User: How does a nanobody grip a site where exposed hydrophobic side chains sit among many acidic groups and a few basic ones, mostly on loops? The target is a DUF551 domain-containing protein from Tissierella.

Target sequence: MDIEKTIDELRYIKEYFHVDKGSLELAINILEKQLKDKWIPVSERLPNDTECNEFDDMHPNHRKFLCTIKIADYEPQIRVLFLSEVFGWKYGADDYNKYVIAWKPLPELYKEVN

Starting nanobody: EVQLVESGGGLVQPGGSLRLSCAASGRTSGILIMGWFRQAPGKGRELVASISPSGSSKYYPDSVEGRFTISRDNAKRMVYLQMNSLRAEDTAVYYCAAEVPRKSGRNTVYWGQGTQVTVSS

Predicted starting complex, target first:
């Protein structure tokens, strides 16, 4: 059973059964967040303009993404890479276009407590 | 401001070779990511080679790898594309591009006017 189907079943239960709707809504929200937090193969698509601007253009994380990279004979790794405006994936000065197999948005920053 | 001027395009037979040149001028330092794109009639621009500012990192898509070689001479502010074993499908307008890295992540992109490469069958 996949996450989308699980969400649909939980929503059906929430709508039509006498259950604690607060706890069920929390569970649905957690699953919806997990559904949206998945790897996207580069063969499927690259980040669009909205995803590239998740952090504004003055922020150090602008156009940066979590990437799964595969360099021949080595185990896959996760790295943060910059998506250049026109030249594809970069790690520092180095071209990583042949190594990146999947990407996803960076997580939200940790928020400090005042 | 950066200005890019391509040269070296022309008509060549299949299996032949051409060398494209891109001269960069303007107020920017020599720290540019540079590369070549091509655009055939009715198609979008596609990346065919890129080179890091130092020249130490290069990229080619599978369609040209082994046939095209990018290089740069930073003292002369030049980038070159050596194209060997040319095929009819390489016929396109070739554009030089430069991307100026910024510490905030916002980069500026500059394009040349393009140079025509025709590989006649």
């Amino acid at each position: 059973m996949d996450i989308e189907k699980t969400i649909d079943e939980l929503r059906y239960i929430k709508e039509y059964f006498h259950v604690d709707k607060g706890s069920l809504e929390l569970a649905i929200n957690i699953l919806e967040k997990q559904l949206k937090d998945k790897w996207i193969p580069v063969s499927e698509r690259l980040p669009n303009d909205t995803e590239c601007n998740e952090f504004d253009d003055m922020h150090p994380n602008h156009r940066k993404f979590l990437c799964t990279i595969k360099i021949a004979d080595y185990e896959p790794q996760i790295r943060v890479l910059f998506l250049s405006e026109v030249f594809g994936w970069k790690y520092g000065a180095d071209d990583y276009n042949k190594y990146v197999i999947a990407w996803k948005p960076l997580p939200e920053l940790y928020k400090e407590v005042n | 401001e950066v200005q890019l001027v391509e040269s070296g395009g022309g008509l060549v037979q299949p299996g032949g070779s051409l060398r494209l040149s891109c001269a960069a001028s303007g107020r920017t330092s020599g720290i540019l990511i540079m590369g070549w794109f091509r655009q055939a009639p009715g198609k979008g621009r596609e990346l065919v080679a890129s080179i890091s500012p130092s020249g130490s990192s290069k990229y080619y898509p599978d369609s040209v790898e082994g046939r095209f070689t990018i290089s740069r001479d930073n003292a002369k502010r030049m980038v070159y594309l050596q194209m060997n074993s040319l095929r009819a499908e390489d016929t396109a307008v070739y554009y030089c591009a430069a991307e100026v890295p910024r510490k905030s992540g916002r980069n500026t992109v500059y394009w040349g006017q393009g140079t025509q490469v025709t590989v006649s069958s």

Model: It has to cover the greasy groups without stranding the charges beside them. All structures and binding outcomes here are computational estimates, with no measurement behind them. Numbering runs sequentially along each chain rather than by an antibody scheme.

Initially, binder I33, F37, L47, S50 and E99 surround target F87. Binder S57 and Y59 lie along the target's stretch from D94 to K98, while framework D62 and E65 form salt bridges with that lysine. Each mutant is built on the incumbent, the best design so far, and compared with it.

User: What do S50N, E99T and V109T do together?

Model: Predicted affinity decreases sharply. Binder S50 rests on target F87, binder V109 on target E85 and V86, and binder E99 hydrogen-bonds to the backbone of those last two. Threonine may be too short to replace that glutamate, but the mutant has no reliable pose to check.

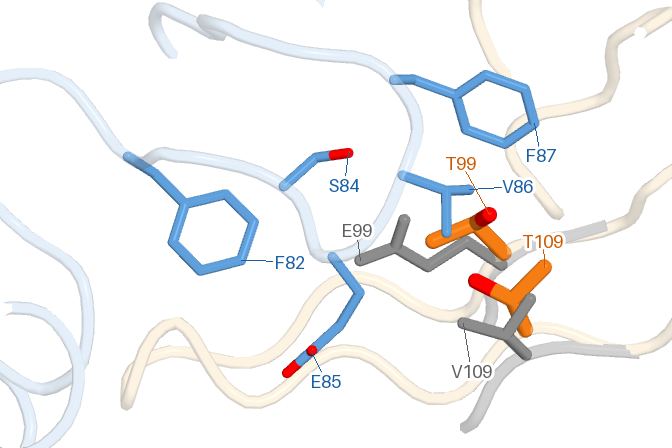
E99T and V109T are overlaid on the earlier pose near target E85, V86 and F87, with old side chains gray, new ones orange and target residues blue. Only one of the repeated predictions is pictured each time, with dashes for its possible hydrogen bonds; some don't hold up in repeat predictions, and the text doesn't count them.

User: And I33W, S104A and G105R?

Model: These are predicted to boost binding, and the mutant becomes the incumbent. In CDR1, tryptophan keeps isoleucine's contacts with target F87 and K90 and also reaches target A93. In CDR3, A104 loosens against target M58, R105 only grazes target D57, and R106 gains contact with target E85. The broad ring plausibly helps, though this mutant cannot separate the edits.

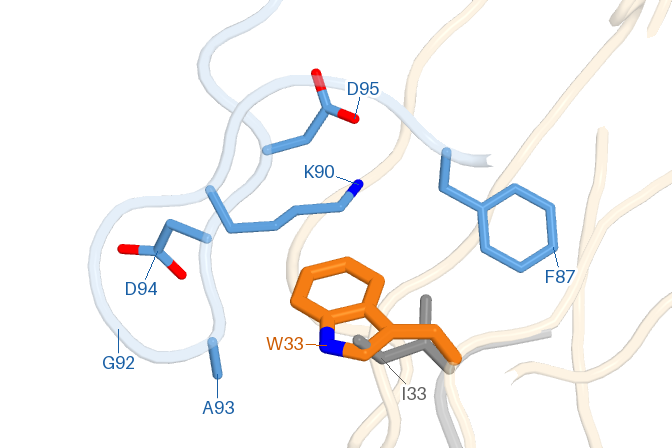
I33W is shown with target F87, K90 and A93.

User: What about S52N alone?

Model: Predicted affinity is higher, so the edit is carried forward. This CDR2 serine hardly reaches target A93, whereas the longer asparagine settles against it, perhaps filling a gap. Binder W33 also picks up target S84.

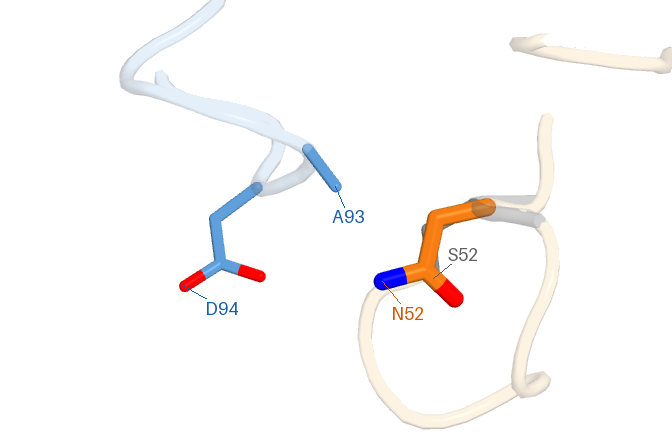
S52N appears beside target A93 and D94.

User: How does S57G fare?

Model: It is predicted to be deleterious. Binder S57, in CDR2, lies against target D94 and hydrogen-bonds to the backbone of target D95. Glycine holds no lasting contact, suggesting that the small polar side chain anchors this loop.

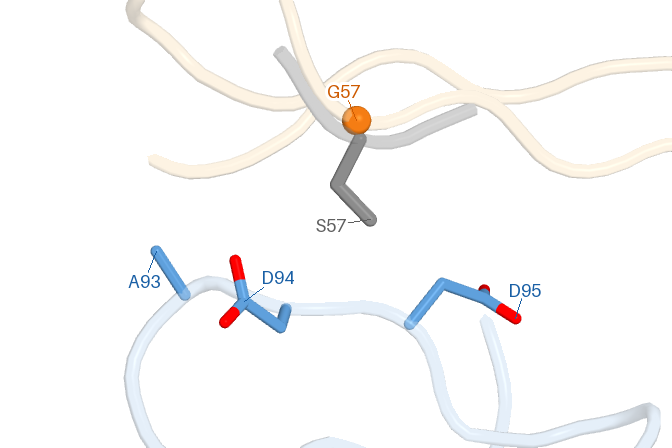
S57G is drawn with target A93, D94 and D95.

User: What comes of W33Y, Y59R and V109I?

Model: The mutant is far less likely to bind, by the model. The incumbent's W33 spans target F82, S84, F87 and K90 and hydrogen-bonds to the target's A93 backbone. Tyrosine retains only F87 and K90 of these, adding a hydrogen bond to target D95. Binder R59 forms a salt bridge with that aspartate but leaves target K98, I109 gives up target E85, and binder S57 loses its anchor. The new polar links apparently fail to repay those losses.

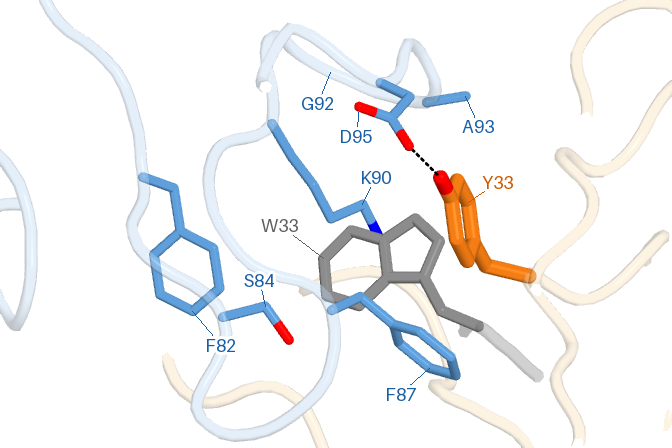
W33Y is shown among target F82, F87, K90 and D95.

User: And W33I, N52S and R106P?

Model: They are predicted to diminish binding greatly. Isoleucine shrinks the footprint to target F87 and K90, though S52 still meets target A93. Proline removes binder R106's salt bridge to target E85 and its backbone hydrogen bond to target D57. Any relief from moving a positive charge away from target R63 seems insufficient.

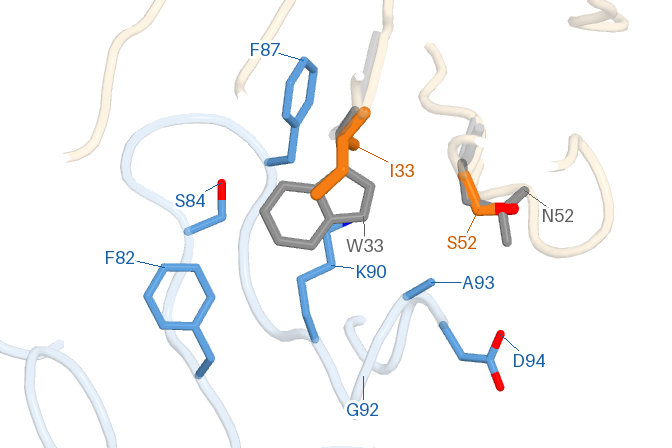
W33I and N52S appear with target F87, K90 and A93.

User: What about W33V, M34E and A104G?

Model: The combination is predicted to be neutral, and the incumbent stays. Valine holds only target F87 and K90, E34 skims target F87 as methionine does, and G104 eases off target M58. Meanwhile, binder L32 gains target K90, binder W111 gains target V86, and binder N52 trades packing for a hydrogen bond to the target's A93 backbone. These gains may offset losing the ring.

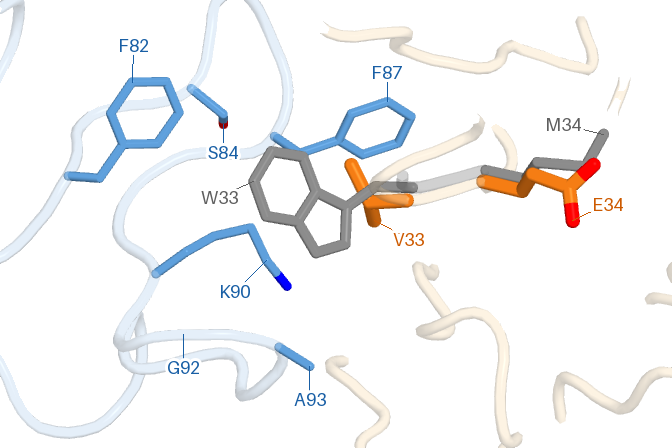
W33V and M34E are drawn near target F82, F87 and K90.

User: What does W33I do by itself?

Model: Predicted affinity is lower. Isoleucine keeps target F87 and K90 but loses target F82, S84 and the bond to A93, and binder R106 loses its backbone bond to target D57. This isolates tryptophan's advantage over isoleucine, probably from its wider surface and ring NH.

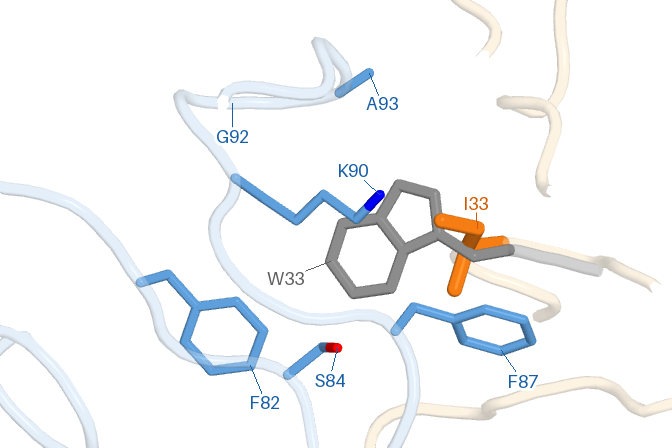
W33I is shown with target F82, S84, F87 and A93.

User: And S57Y?

Model: It is predicted to be strongly deleterious. Tyrosine still touches target D94, but the hydrogen bond to the target's D95 backbone disappears, as does binder N52's packing against target A93. The ring likely carries its hydroxyl too far out to substitute for serine's.

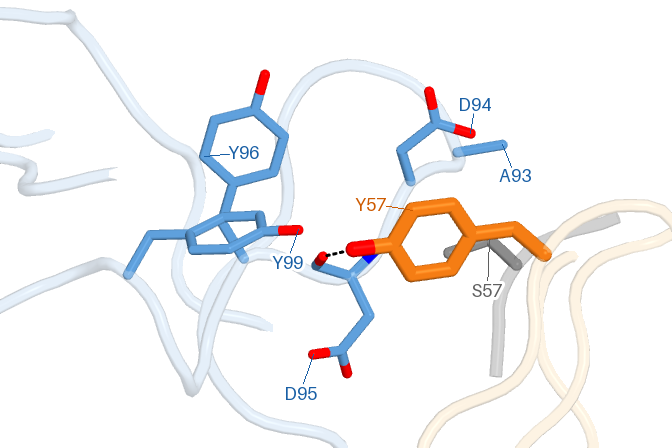
S57Y appears with target D94, D95, Y96 and Y99.

User: What happens with S57N, Y59D and V109N?

Model: Predicted affinity decreases steeply. Binder N57 preserves serine's contacts, and N109 keeps target V86 while hydrogen-bonding to target E85. However, binder D59 abandons tyrosine's contacts with target N97 and K98 and puts a negative charge beside target D95. Repulsion is a reasonable suspect, though contacts elsewhere also go.

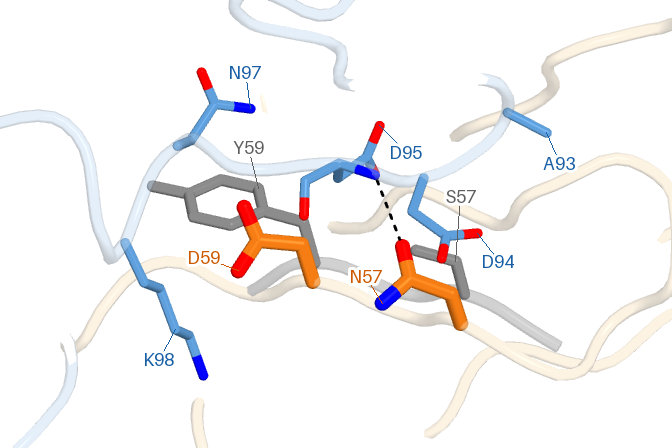
Y59D and S57N are drawn with target D94, D95, N97 and K98.

User: How about A97S, E99L and R105H?

Model: By the model, this mutant is much less likely to bind, and its placement is uncertain. In the incumbent, A97 just brushes target F87, and the R105 backbone bonds to target D57. Leucine cannot reproduce binder E99's hydrogen bonds to the target backbone at E85 and V86, which may be the main cost.

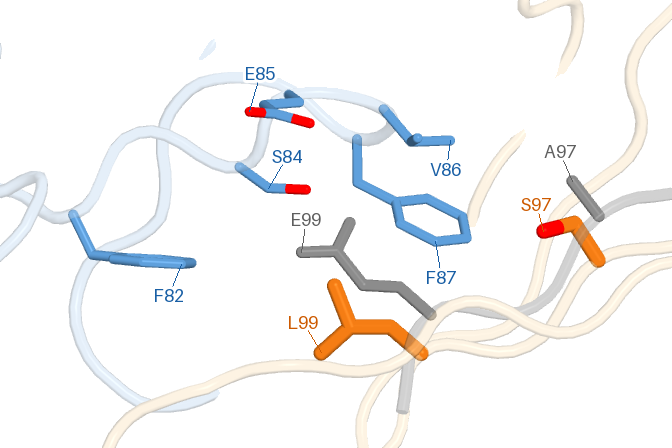
E99L and A97S are shown near target E85, V86 and F87.

User: And Y59E on its own?

Model: Predicted affinity is far lower. Glutamate still touches target D95 and K98, but loses target N97 and brings its charge close to that aspartate. With the earlier Y59D mutant, this suggests that an acid is a poor replacement for the neutral ring.

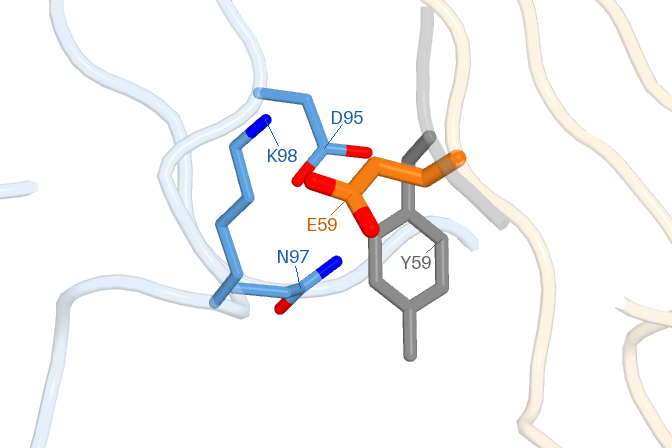
Y59E appears beside target D95, N97 and K98.

User: What do W33D, Y59Q and R106N give?

Model: They are predicted to diminish binding severely. No trustworthy pose emerges, so the new contacts are unknown. The edits remove the rings lying on target F87 and N97, along with the charge paired with target E85, and any of these could matter.

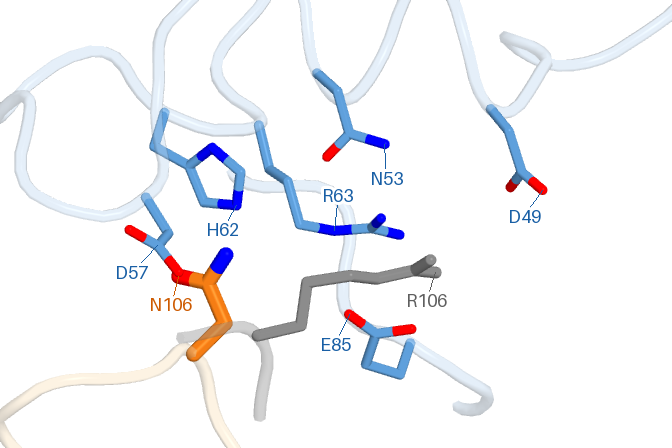
R106N is overlaid on the earlier pose near target D57, R63 and E85.

User: What about M34Q, P53S and P101S?

Model: They are predicted to be beneficial, making this mutant the incumbent. Their own contacts do not explain why: Q34 remains marginal to target F87, S53 loses proline's faint touch on target A93, and position 101 has no stable contact either way. Binder N52 gains a hydrogen bond to the target's A93 backbone, so replacing prolines may let the loops settle differently.

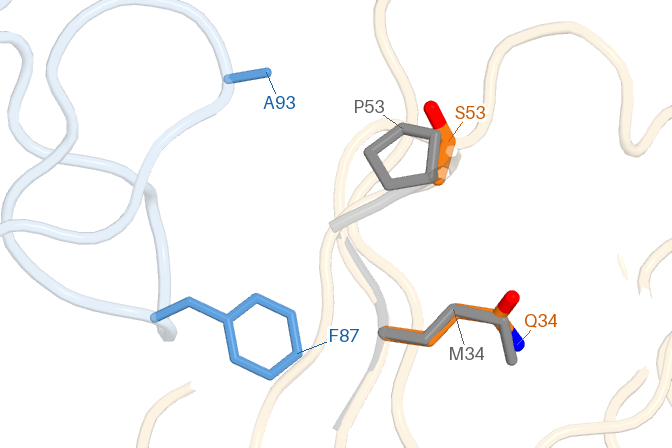
M34Q and P53S are drawn with target F87 and A93.

User: And A104G alone?

Model: Predicted affinity is essentially unchanged, and alanine stays. Its methyl group rests on target M58, while glycine only skims target D57 and M58, so that contact seems to contribute little.

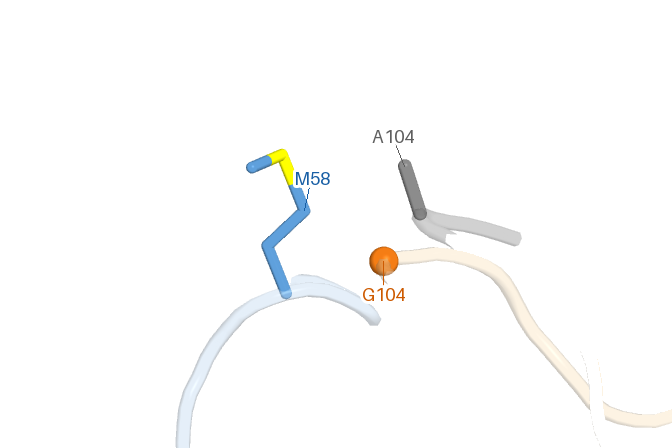
A104G is shown beside target M58.

User: How does S57R compare?

Model: Predicted affinity decreases. Arginine makes a salt bridge with target D94, but serine's bond to the target's D95 backbone goes, along with binder N52's bond to target A93. Matching the charge appears to be worth less than those close hydrogen bonds.

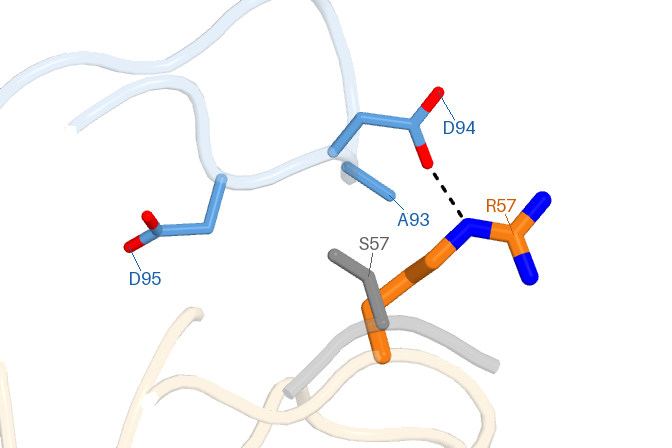
S57R appears with target A93, D94 and D95.

User: What follows from Y59F, A97F and R105G?

Model: The set is predicted to be highly deleterious, and it yields no dependable pose. Binder Y59 loses its hydroxyl beside target D95, N97 and K98, while the other positions scarcely touch the target beforehand. Bulk at 97 or flexibility at 105 could disturb CDR3, but the cause is unresolved.

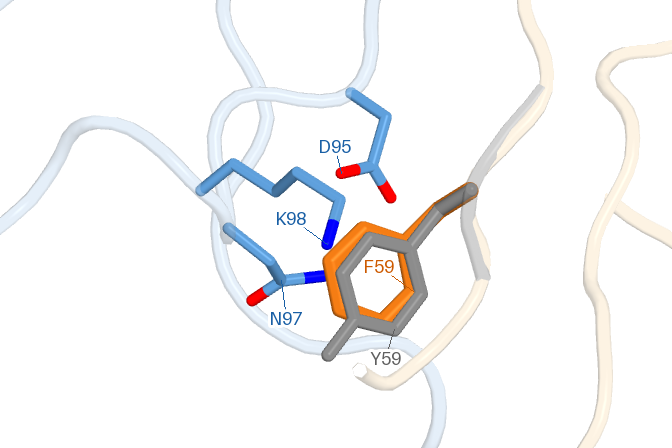
Y59F is overlaid on the earlier pose beside target D95, N97 and K98.

User: And S56R, S57K and R106H?

Model: Predicted affinity is much lower. Binder R56 loses serine's slight touch on target D94, while K57 keeps that neighbor but drops the bond to the target's D95 backbone. Binder H106 forfeits the salt bridge to target E85 and the bond to target D57. The added positive charges apparently cannot replace these specific links.

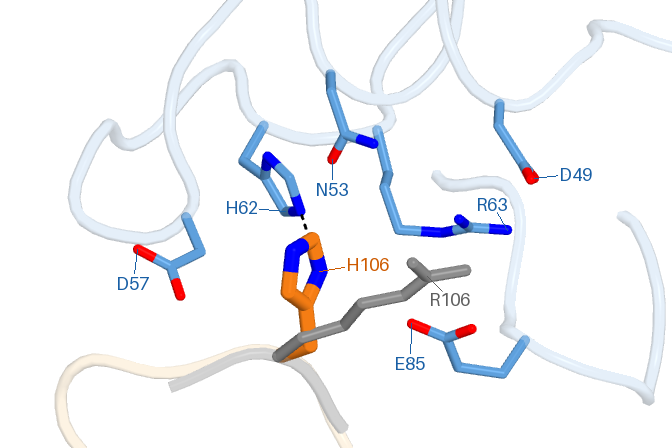
R106H is drawn with target D57, H62, R63 and E85.

User: Which design is best overall?

Model: It is the incumbent carrying I33W, M34Q, S52N, P53S, P101S, S104A and G105R. Its predicted affinity is far higher than the starting design's, and its interface is modelled with confidence.

Final sequence: EVQLVESGGGLVQPGGSLRLSCAASGRTSGILWQGWFRQAPGKGRELVASINSSGSSKYYPDSVEGRFTISRDNAKRMVYLQMNSLRAEDTAVYYCAAEVSRKARRNTVYWGQGTQVTVSS

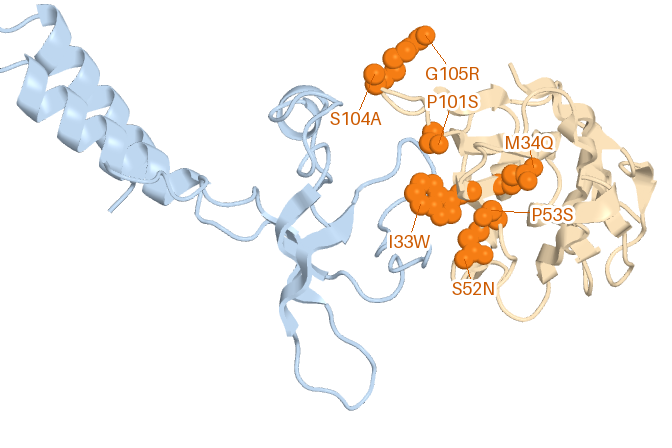
The whole final complex shows the target in pale blue and the binder in pale orange, with side chains that differ from the start as orange spheres.

User: What does this target want from a binder?

Model: The predictions favor hydrophobic cover over target V86 and F87, supplied by binder W33, F37, L47 and V109. Tryptophan beats isoleucine at 33, although valine is tolerated in one combination. They also favor polar side chains that reach the target backbone: asparagine at 52, serine at 57 and probably glutamate at 99, which is never edited alone. Binder Y59 provides a neutral ring along target D95, N97 and K98. Binder R106 pairs with target E85, and binder D62 and E65 with target K98, though their separate contributions are untested.

The predictions disfavor an acid at binder position 59, glycine or bulky residues at 57, and combinations that remove E99 or R106. Although the site is acidic, they give no support to adding positive charge at the expense of hydrogen bonds to its backbone.